The target is the phage integrase SAM-like domain-containing protein from Nocardia, possibly one domain of it, and the binder is a nanobody. Both are numbered straight along the chain shown.

Target sequence: MAGLIDRVGIDEALKVVETEQEAEFGTVLLVEWLTKYVNSLTGVQDDGRRKYLAYIRNDIIPFFGERAPLDAVTQDTDAAWIVYLQQDKGNAPKTISDKHAILSAMLRAAVEQRPVPLLPYNPCAGMRLPRHDWA
Starting nanobody sequence: QVQLQESGGGLVQAGGSLRLSCAASGITISGGLMAWYRQTPGKQRERIAIIRPFGVTEYVDSVKGRFTISRDDAKNTMYLQMNSLIPEDTAVYYCNLRVLISGRFEEFWGRGTQVTVSS

Predicted complex (target, then binder):
């Protein structure tokens, strides 16, 4: 329900979100943060770590670019990334959900950084993910 | 309510340039994937360029180096700059938008604009 209303509000809010050059939140690059986060995880088996690094290399970099700032992920670009996973990568809804959950967790960790958060909020929170439309 | 409107097509001599525009209404282009397609009679519609956030682009080989896809979020418009045109570029050019709306994948097409390159 909440996700349906945001479409119209997102259109009108877009021109406020990304203003210009020095508007980047910090100087941290998205890929640098995500890679550092994955490499710092404890309790993850080597296969899990390799999988997450593969998501960064094969699914995030081709879409966002290696030089995207951390705040390149917004509600709109998160949605566009999900479309990319379905359209260009052929991912099924479960695979999309798994990849999105990892990205969301990595960005939540950026929000929780101290003494200064790397992001003000998690842009992936509340995203309505695709489901099977065939039943 | 979502509409895509192409413009900028026409007749041009080989070696010339055209700039196509696709204006979107009823939705923002940054929330989805935008692409240019083209179709010649008797052939399948071909995706020739796609643009992602922050300037990440991909092109088919036949247009790489000659065509440049771009976007202007303030105008909610996508562009295709076509340089060094050759007769083989003659086609109807379509803009395409694919989006996620409340968990559903939706696809929108413009009506197309004719580009004719004369030798």
């Amino acid at each position: 329900m909440a996700g349906l209303i945001d479409r119209v509000g997102i259109d009108e809010a877009l021109k406020v979100v990304e203003t210009e050059q020095e508007a980047e939140f910090g100087t941290v690059l998205l890929v640098e943060w995500l890679t550092k986060y994955v490499n710092s995880l404890t309790g993850v088996q080597d296969d899990g770590r390799r999988k997450y690094l593969a998501y960064i290399r094969n699914d995030i970099i081709p879409f966002f670019g290696e030089r995207a700032p951390l705040d390149a992920v917004t509600q709109d670009t998160d949605a566009a990334w999900i479309v990319y996973l379905q359209q260009d990568k052929g991912n099924a809804p479960k695979t999309i959900s798994d990849k999105h959950a990892i990205l969301s967790a990595m960005l939540r960790a950026a929000v929780e950084q101290r003494p200064v958060p790397l992001l003000p909020y998690n842009p992936c929170a509340g995203m309505r993910l695709p489901r099977h439309d065939w039943a | 309510q979502v509409q895509l409107q192409e413009s900028g097509g026409g007749l041009v001599q080989a070696g010339g340039s055209l700039r196509l525009s696709c204006a979107a209404s009823g939705i923002t282009i940054s929330g989805g994937l935008m692409a240019w397609y083209r179709q010649t009679p008797g052939k399948q519609r071909e995706r020739i360029a796609i643009i992602r956030p922050f300037g990440v682009t991909e092109y088919v080989d036949s247009v790489k180096g000659r065509f440049t896809i771009s976007r202007d979020d303030a105008k909610n418009t996508m562009y295709l700059q076509m340089n060094s045109l050759i007769p083989e570029d003659t086609a109807v050019y379509y803009c395409n938008l694919r989006v996620l709306i409340s968990g559903r994948f939706e696809e929108f097409w413009g009506r197309g604009t004719q580009v004719t390159v004369s030798s």

Structures and binding effects alike are computed here, and none has been measured.

## S30A and F105L

Assessed S30A with F105L; the binder was predicted to underperform the best design so far, here the starting nanobody, by a wide margin. S30, in CDR1, had hydrogen-bonded to the target's D76, and alanine cannot do that through its side chain. F105, in CDR3, had packed against the target's I82, V83, Q86 and P130. Leucine is still greasy but has no aromatic ring, which may have mattered. The model gave no trustworthy placement for this mutant, so the two losses can't be separated. The start was kept.

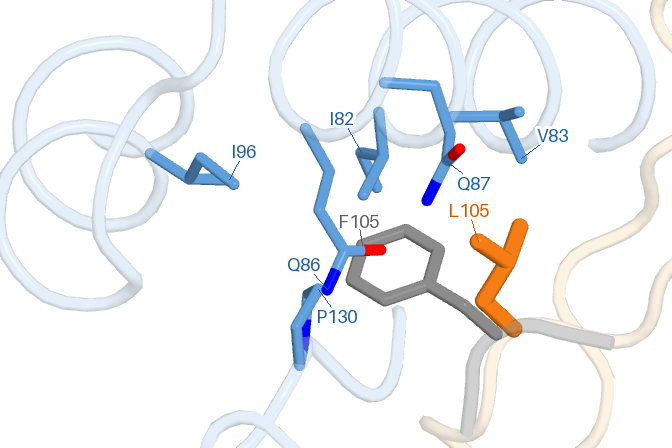
Binder substitution F105L, with the old side chain in gray, the new one in orange and target residues including I82, V83, Q86 and P130 in blue. Dashes in these pictures mark polar contacts in a single prediction; the discussion ignores those that don't recur across predictions.

## V99A and S102R

Modeling suggested that, upon V99A and S102R, the binder gained affinity for the target. Both sit in CDR3, and neither original side chain did much: V99 brushed the target's V83, and S102 brushed R128. A99 still only grazed V83, while R102 sat near R128, a like charge that should not help. Elsewhere, the binder's F54 picked up packing on the target's F64 and T77. The contacts don't show which substitution was responsible. This mutant became the best design so far.

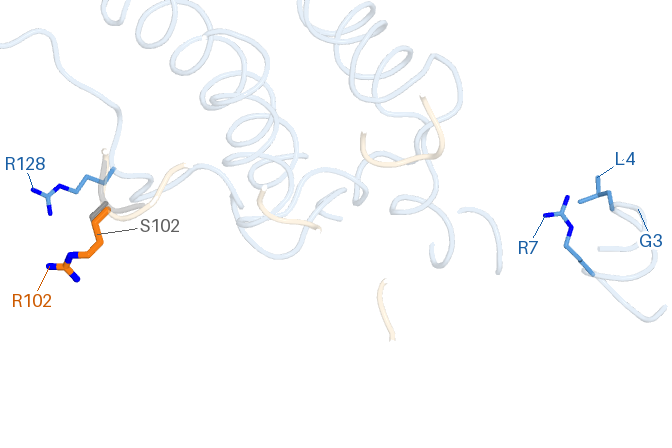
Binder substitution S102R, shown with target residues G3, L4, R7 and R128.

## L33T and F105Y

It is L33T with F105Y whose consequences for binding are reported here: predicted binding worsened greatly. L33, in CDR1, had packed on the target's F63, V83 and Y84; threonine is smaller and more polar, a likely poor trade among those side chains. Tyrosine kept the ring at 105 but added a hydroxyl beside largely greasy neighbors. No reliable pose emerged to show what replaced the old contacts, and the pair was dropped.

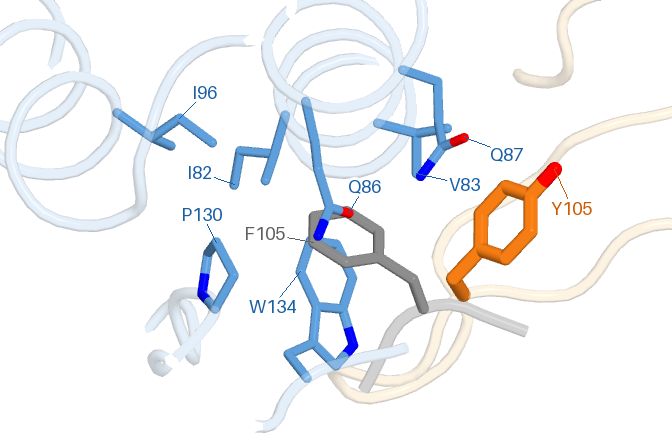
Binder substitution F105Y, shown with target residues including I82, V83, Q86 and P130.

## G103L and F105N

I'd call G103L with F105N a loser for binding the target, as predicted, and by a large margin. G103, in CDR3, had only skimmed the target's R128, L129 and P130, so leucine brought bulk to a spot that had none. At 105, asparagine swapped a large aromatic for a small polar side chain, probably a poor match for I82, V83 and P130. The modelled placement was too uncertain to divide the blame. The best design stayed as it was.

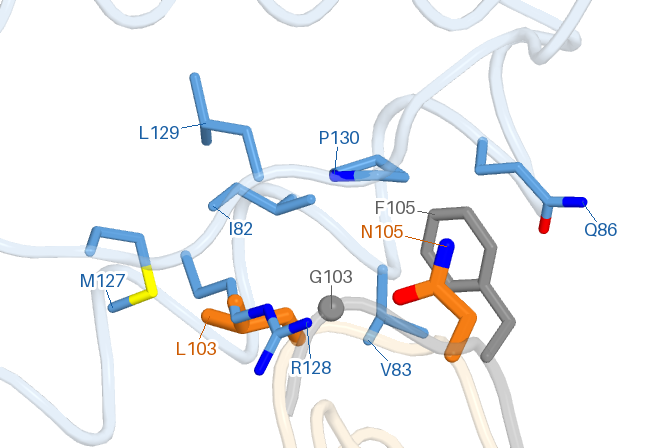
Binder substitutions G103L and F105N, laid onto the earlier design's pose, with target residues including I82, V83, R128 and P130.

## R52K and G103A

Assessed R52K with G103A; the binder was predicted to perform about like the best design so far. In CDR2, R52 had packed on the target's F63 and Y84 and formed a salt bridge with D88. K52 kept the packing and lost the salt bridge, but its side chain hydrogen-bonded to the backbone of P62. A103 packed on R128, while the binder's L33 lost its contact with F63. Gains and losses may roughly have cancelled. The pair was not carried forward.

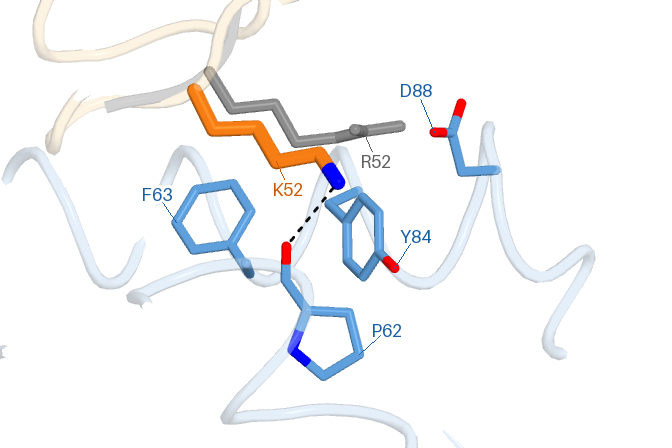
Binder substitution R52K, shown with target residues P62, F63, Y84 and D88.

## L33K and L100G

Modeling suggested that, upon L33K and L100G, the binder lost a great deal of affinity for the target. Lysine put a charge where L33 had packed on the target's F63, V83 and Y84. In CDR3, glycine removed the side chain that had packed on I82. Either loss of greasy contact could plausibly hurt, but the two came together and the resulting pose was not dependable. The best design was unchanged.

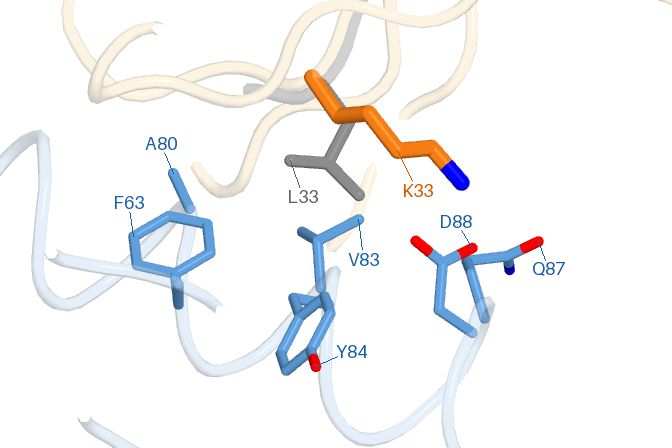
Binder substitution L33K, laid onto the earlier design's pose, with target residues including F63, V83, Y84 and D88.

## R52T, F54V and L100V

It is R52T, F54V and L100V whose consequences for binding are reported here: predicted binding improved. The whole pose shifted. T52 gave up R52's salt bridge with the target's D88 and packing on Y84, but kept F63 and hydrogen-bonded to its backbone. V54 held on to F64 while losing A72 and T77, and V100 moved from I82 to A79 and W134. Around them, the binder's P53 gained A80 and V56 gained F63 and F64, while S30 lost its hydrogen bond to D76. Smaller side chains may have allowed a closer fit in CDR2, though no single substitution can claim the gain. This became the new best design.

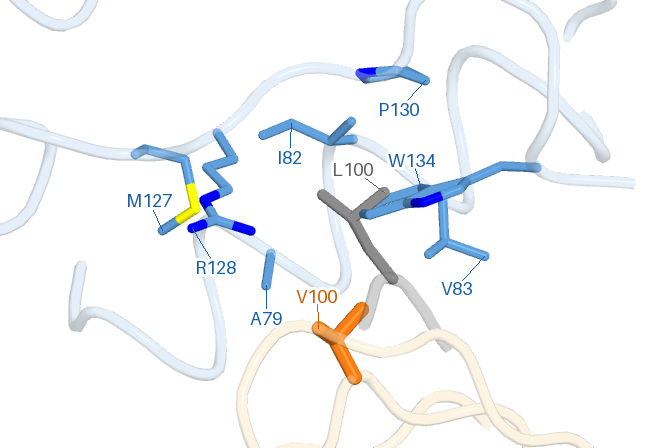
Binder substitution L100V, shown with target residues including A79, I82, V83 and W134.

## R98H and F105L

I'd call R98H with F105L a loser for binding the target, by a large predicted margin. In the shifted pose, R98 in CDR3 packed on the target's V83, hydrogen-bonded to Q87 and formed a salt bridge with D88. Histidine is shorter and usually mostly uncharged, so it is a weaker partner for D88. F105 now packed on V83, Q87 and W134, and leucine again took away the ring. The model could not place this mutant with confidence, and it was set aside.

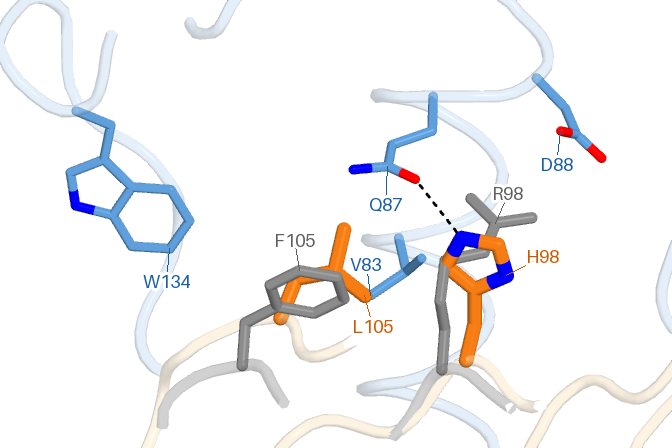
Binder substitutions R98H and F105L, shown with target residues V83, Q87, D88 and W134.

## I50K and P53R

Assessed I50K with P53R; the binder was predicted to fall far short of the best design so far. I50, in CDR2, made only light contact with the target's Y84 and D88. P53 was busier, packing on F63, T77 and A80, and arginine there replaced a compact, greasy side chain with a long, charged one. That seems a likely source of trouble, but the new contacts could not be read reliably. The best design stood.

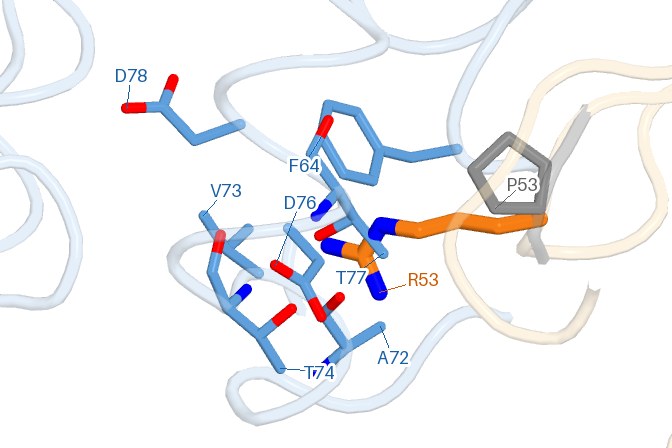
Binder substitution P53R, laid onto the earlier design's pose, with target residues including F64, A72, D76 and T77.

## T52S, V54I and F105Y

Modeling suggested that, upon T52S, V54I and F105Y, the binder lost much of its affinity for the target. On paper these are gentle changes. Serine keeps the hydroxyl that T52 used on the backbone of the target's F63, isoleucine stays greasy where V54 met F64, and tyrosine stays aromatic where F105 met V83, Q87 and W134. With no settled pose, the contacts don't explain so large a drop. None of the three was kept.

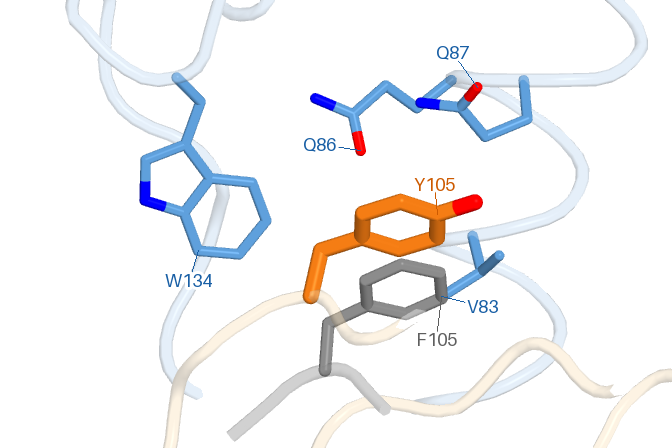
Binder substitution F105Y, shown with target residues V83, Q86, Q87 and W134.

## I50K and V56T

It is I50K with V56T whose consequences for binding are reported here: predicted binding worsened, plainly but less drastically than in many other mutants. This time the contacts were readable. K50 formed a salt bridge with the target's D88, and T56 hydrogen-bonded to the backbone of F63 but lost V56's packing on F63 and F64. The pose shifted: S30 regained D76 and G31 bonded backbone to backbone with A80, while T52 lost its hydrogen bond to F63, P53 lost its packing there and R98 lost V83. The new polar contacts apparently did not repay the lost packing. The best design was retained.

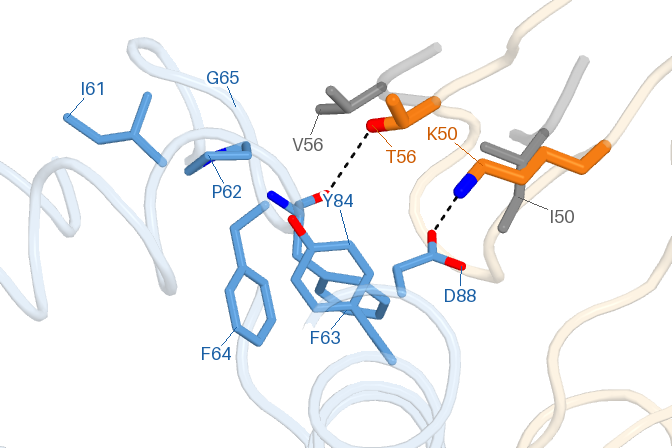
Binder substitutions I50K and V56T, shown with target residues including F63, F64, Y84 and D88.

## T52G and V100A

I'd call T52G with V100A a loser for binding the target, again by a large predicted margin. Glycine removed both the hydroxyl that bonded to the backbone of the target's F63 and the packing on its ring. Alanine trimmed the side chain that V100 had placed against A79 and W134. Losing contact surface at both sites is a reasonable suspicion, but no firm pose was there to confirm it. The pair was discarded.

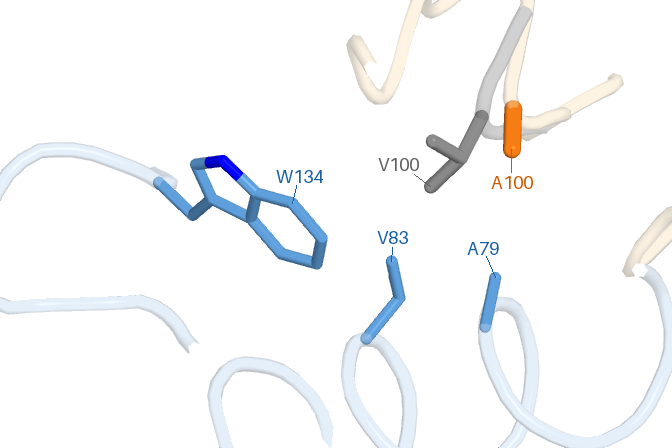
Binder substitution V100A, laid onto the earlier design's pose, with target residues A79, V83 and W134.

## T52R and V56I

Assessed T52R with V56I; the binder was predicted to underperform the best design so far by a wide margin. Arginine had served at 52 in the starting design, before the pose shifted. Here it replaced a small threonine bonded to the target's F63, and its bulk may no longer have fitted. V56I was a modest enlargement beside F63 and F64. The uncertain placement leaves their shares unknown, and neither was carried forward.

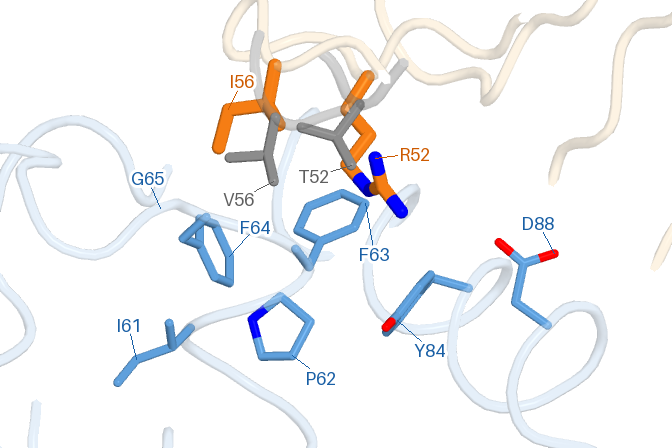
Binder substitutions T52R and V56I, shown with target residues including F63, F64, Y84 and D88.

## I50N, R98T and F105T

Modeling suggested that, upon I50N, R98T and F105T, the binder lost a great deal of affinity for the target. R98T removed the positive charge that had paired with the target's D88, and F105T removed the ring packed on V83, Q87 and W134. I50N made a lightly used position polar. The first two erased substantial contacts and are the likelier culprits, though the model offered no dependable pose. The best design remained in place.

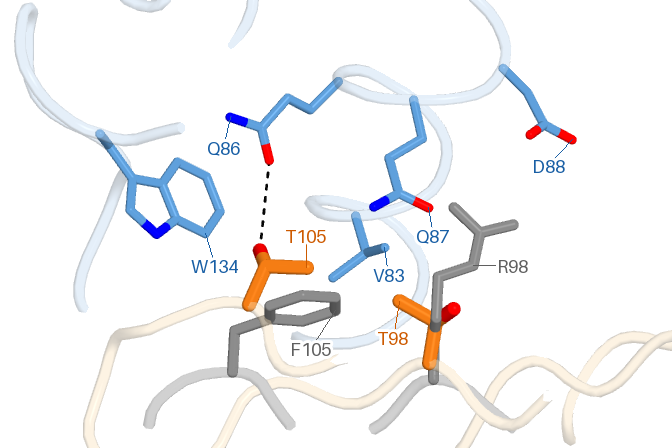
Binder substitutions R98T and F105T, shown with target residues V83, Q86, Q87, D88 and W134.

## T52G, V54F and F105Y

It is T52G, V54F and F105Y whose consequences for binding are reported here: predicted binding worsened greatly. V54F restored the starting phenylalanine near the target's F64, T52G stripped away the side chain bonded to F63, and F105Y put a hydroxyl on the ring near V83, Q87 and W134. The loss at 52 may have contributed, but three changes at once and an unreliable pose allow no more than that. The mutant was rejected.

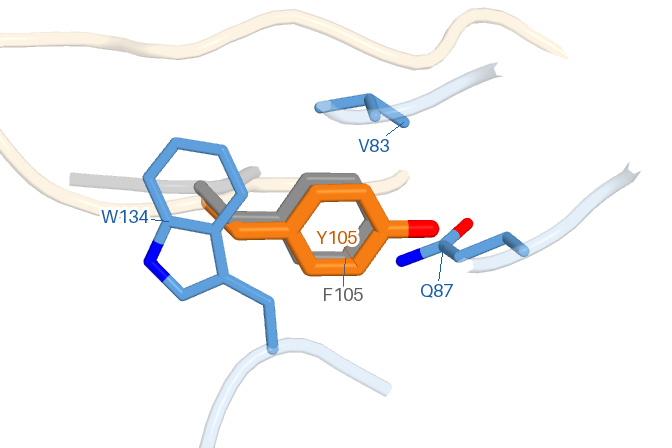
Binder substitution F105Y, laid onto the earlier design's pose, with target residues V83, Q87 and W134.

## L33I, M34L and A99I

I'd call L33I, M34L and A99I a winner for binding the target, as predicted. L33 had been packing only on the target's Y84; I33 reached F63, A80, V83 and Y84. Positions 34 and 99 had no steady contact with the target before or after. There were costs: R98 lost its packing on V83, and V100 and F105 both lost W134. The broader greasy contact at 33 may have outweighed them, although the three changes were not tested apart. This became the best design so far.

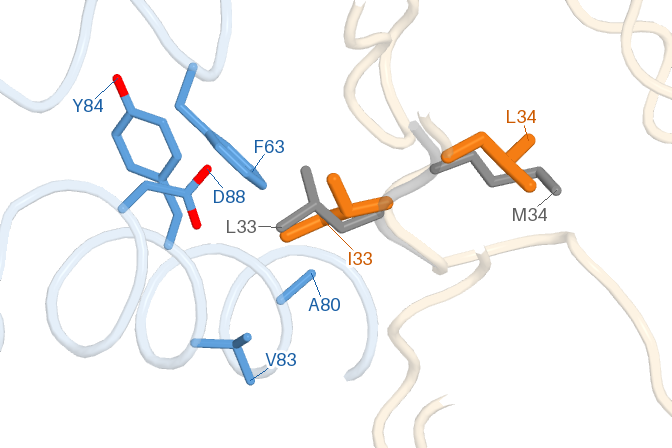
Binder substitutions L33I and M34L, shown with target residues F63, A80, V83, Y84 and D88.

## T52G, V56G and G103L

Assessed T52G, V56G and G103L; the binder was predicted to underperform the best design so far by a wide margin. G52 and G56 were left only grazing the target's F63 and its neighbors, where threonine and valine had packed. L103 did pack on M127, and I50, V54 and E58 gained contacts with Y84, A72 and P62, but P53 lost A80. The new contacts evidently did not make up for the two missing CDR2 side chains. The best design was not replaced.

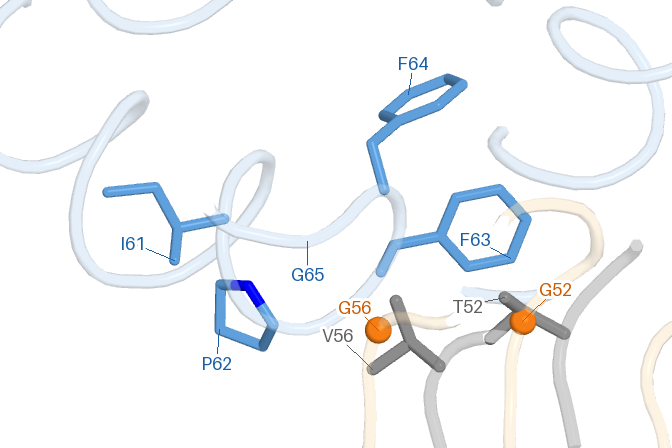
Binder substitutions T52G and V56G, shown with target residues I61, P62, F63, F64 and G65.

## The best design overall

The best design was the mutant that introduced L33I, M34L and A99I on top of the earlier gains. Compared with the start it carries L33I, M34L, R52T, F54V, V99I, L100V and S102R, and it was predicted to bind far better.

Final nanobody sequence: QVQLQESGGGLVQAGGSLRLSCAASGITISGGILAWYRQTPGKQRERIAIITPVGVTEYVDSVKGRFTISRDDAKNTMYLQMNSLIPEDTAVYYCNLRIVIRGRFEEFWGRGTQVTVSS

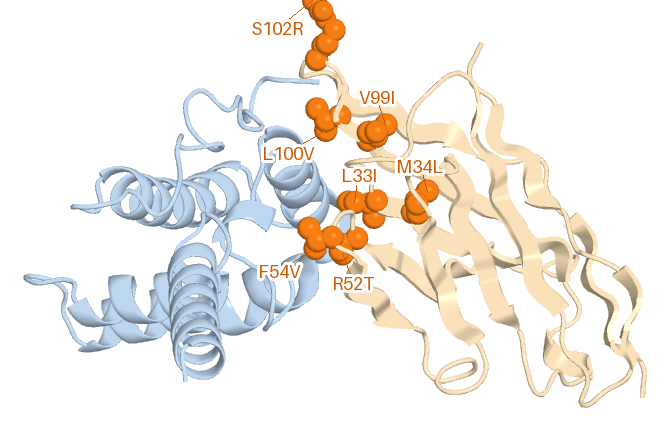
The whole final complex, with the target in pale blue, the binder in pale orange and the side chains that differ from the start as orange spheres.

## What this target wants from a binder

The predictions favor a greasy CDR2 and CDR1 surface against the target's F63, F64, A80, V83 and Y84. Position 33 did best with isoleucine, and the mutants with threonine or lysine there fared badly. Position 52 favored a small side chain that packs on F63 and bonds to its backbone; glycine failed in every combination, while arginine and lysine were tolerable only before the pose shifted. Valine suited 54 and 56, and compact P53 is worth keeping.

In CDR3, F105 looks hard to replace: leucine, tyrosine, asparagine and threonine all appeared in much weaker mutants, though always with other changes. R98 offers a positive charge to D88, as does the framework's R47, which was never varied. Valine worked at 100, while glycine and alanine came with large losses.

The things to avoid are charge at 33 or 53, lost side chains at 52 and 56, and polar swaps that give up packing on F63 and F64. Most of these lessons rest on combined substitutions, so they are best read as leanings, not rules.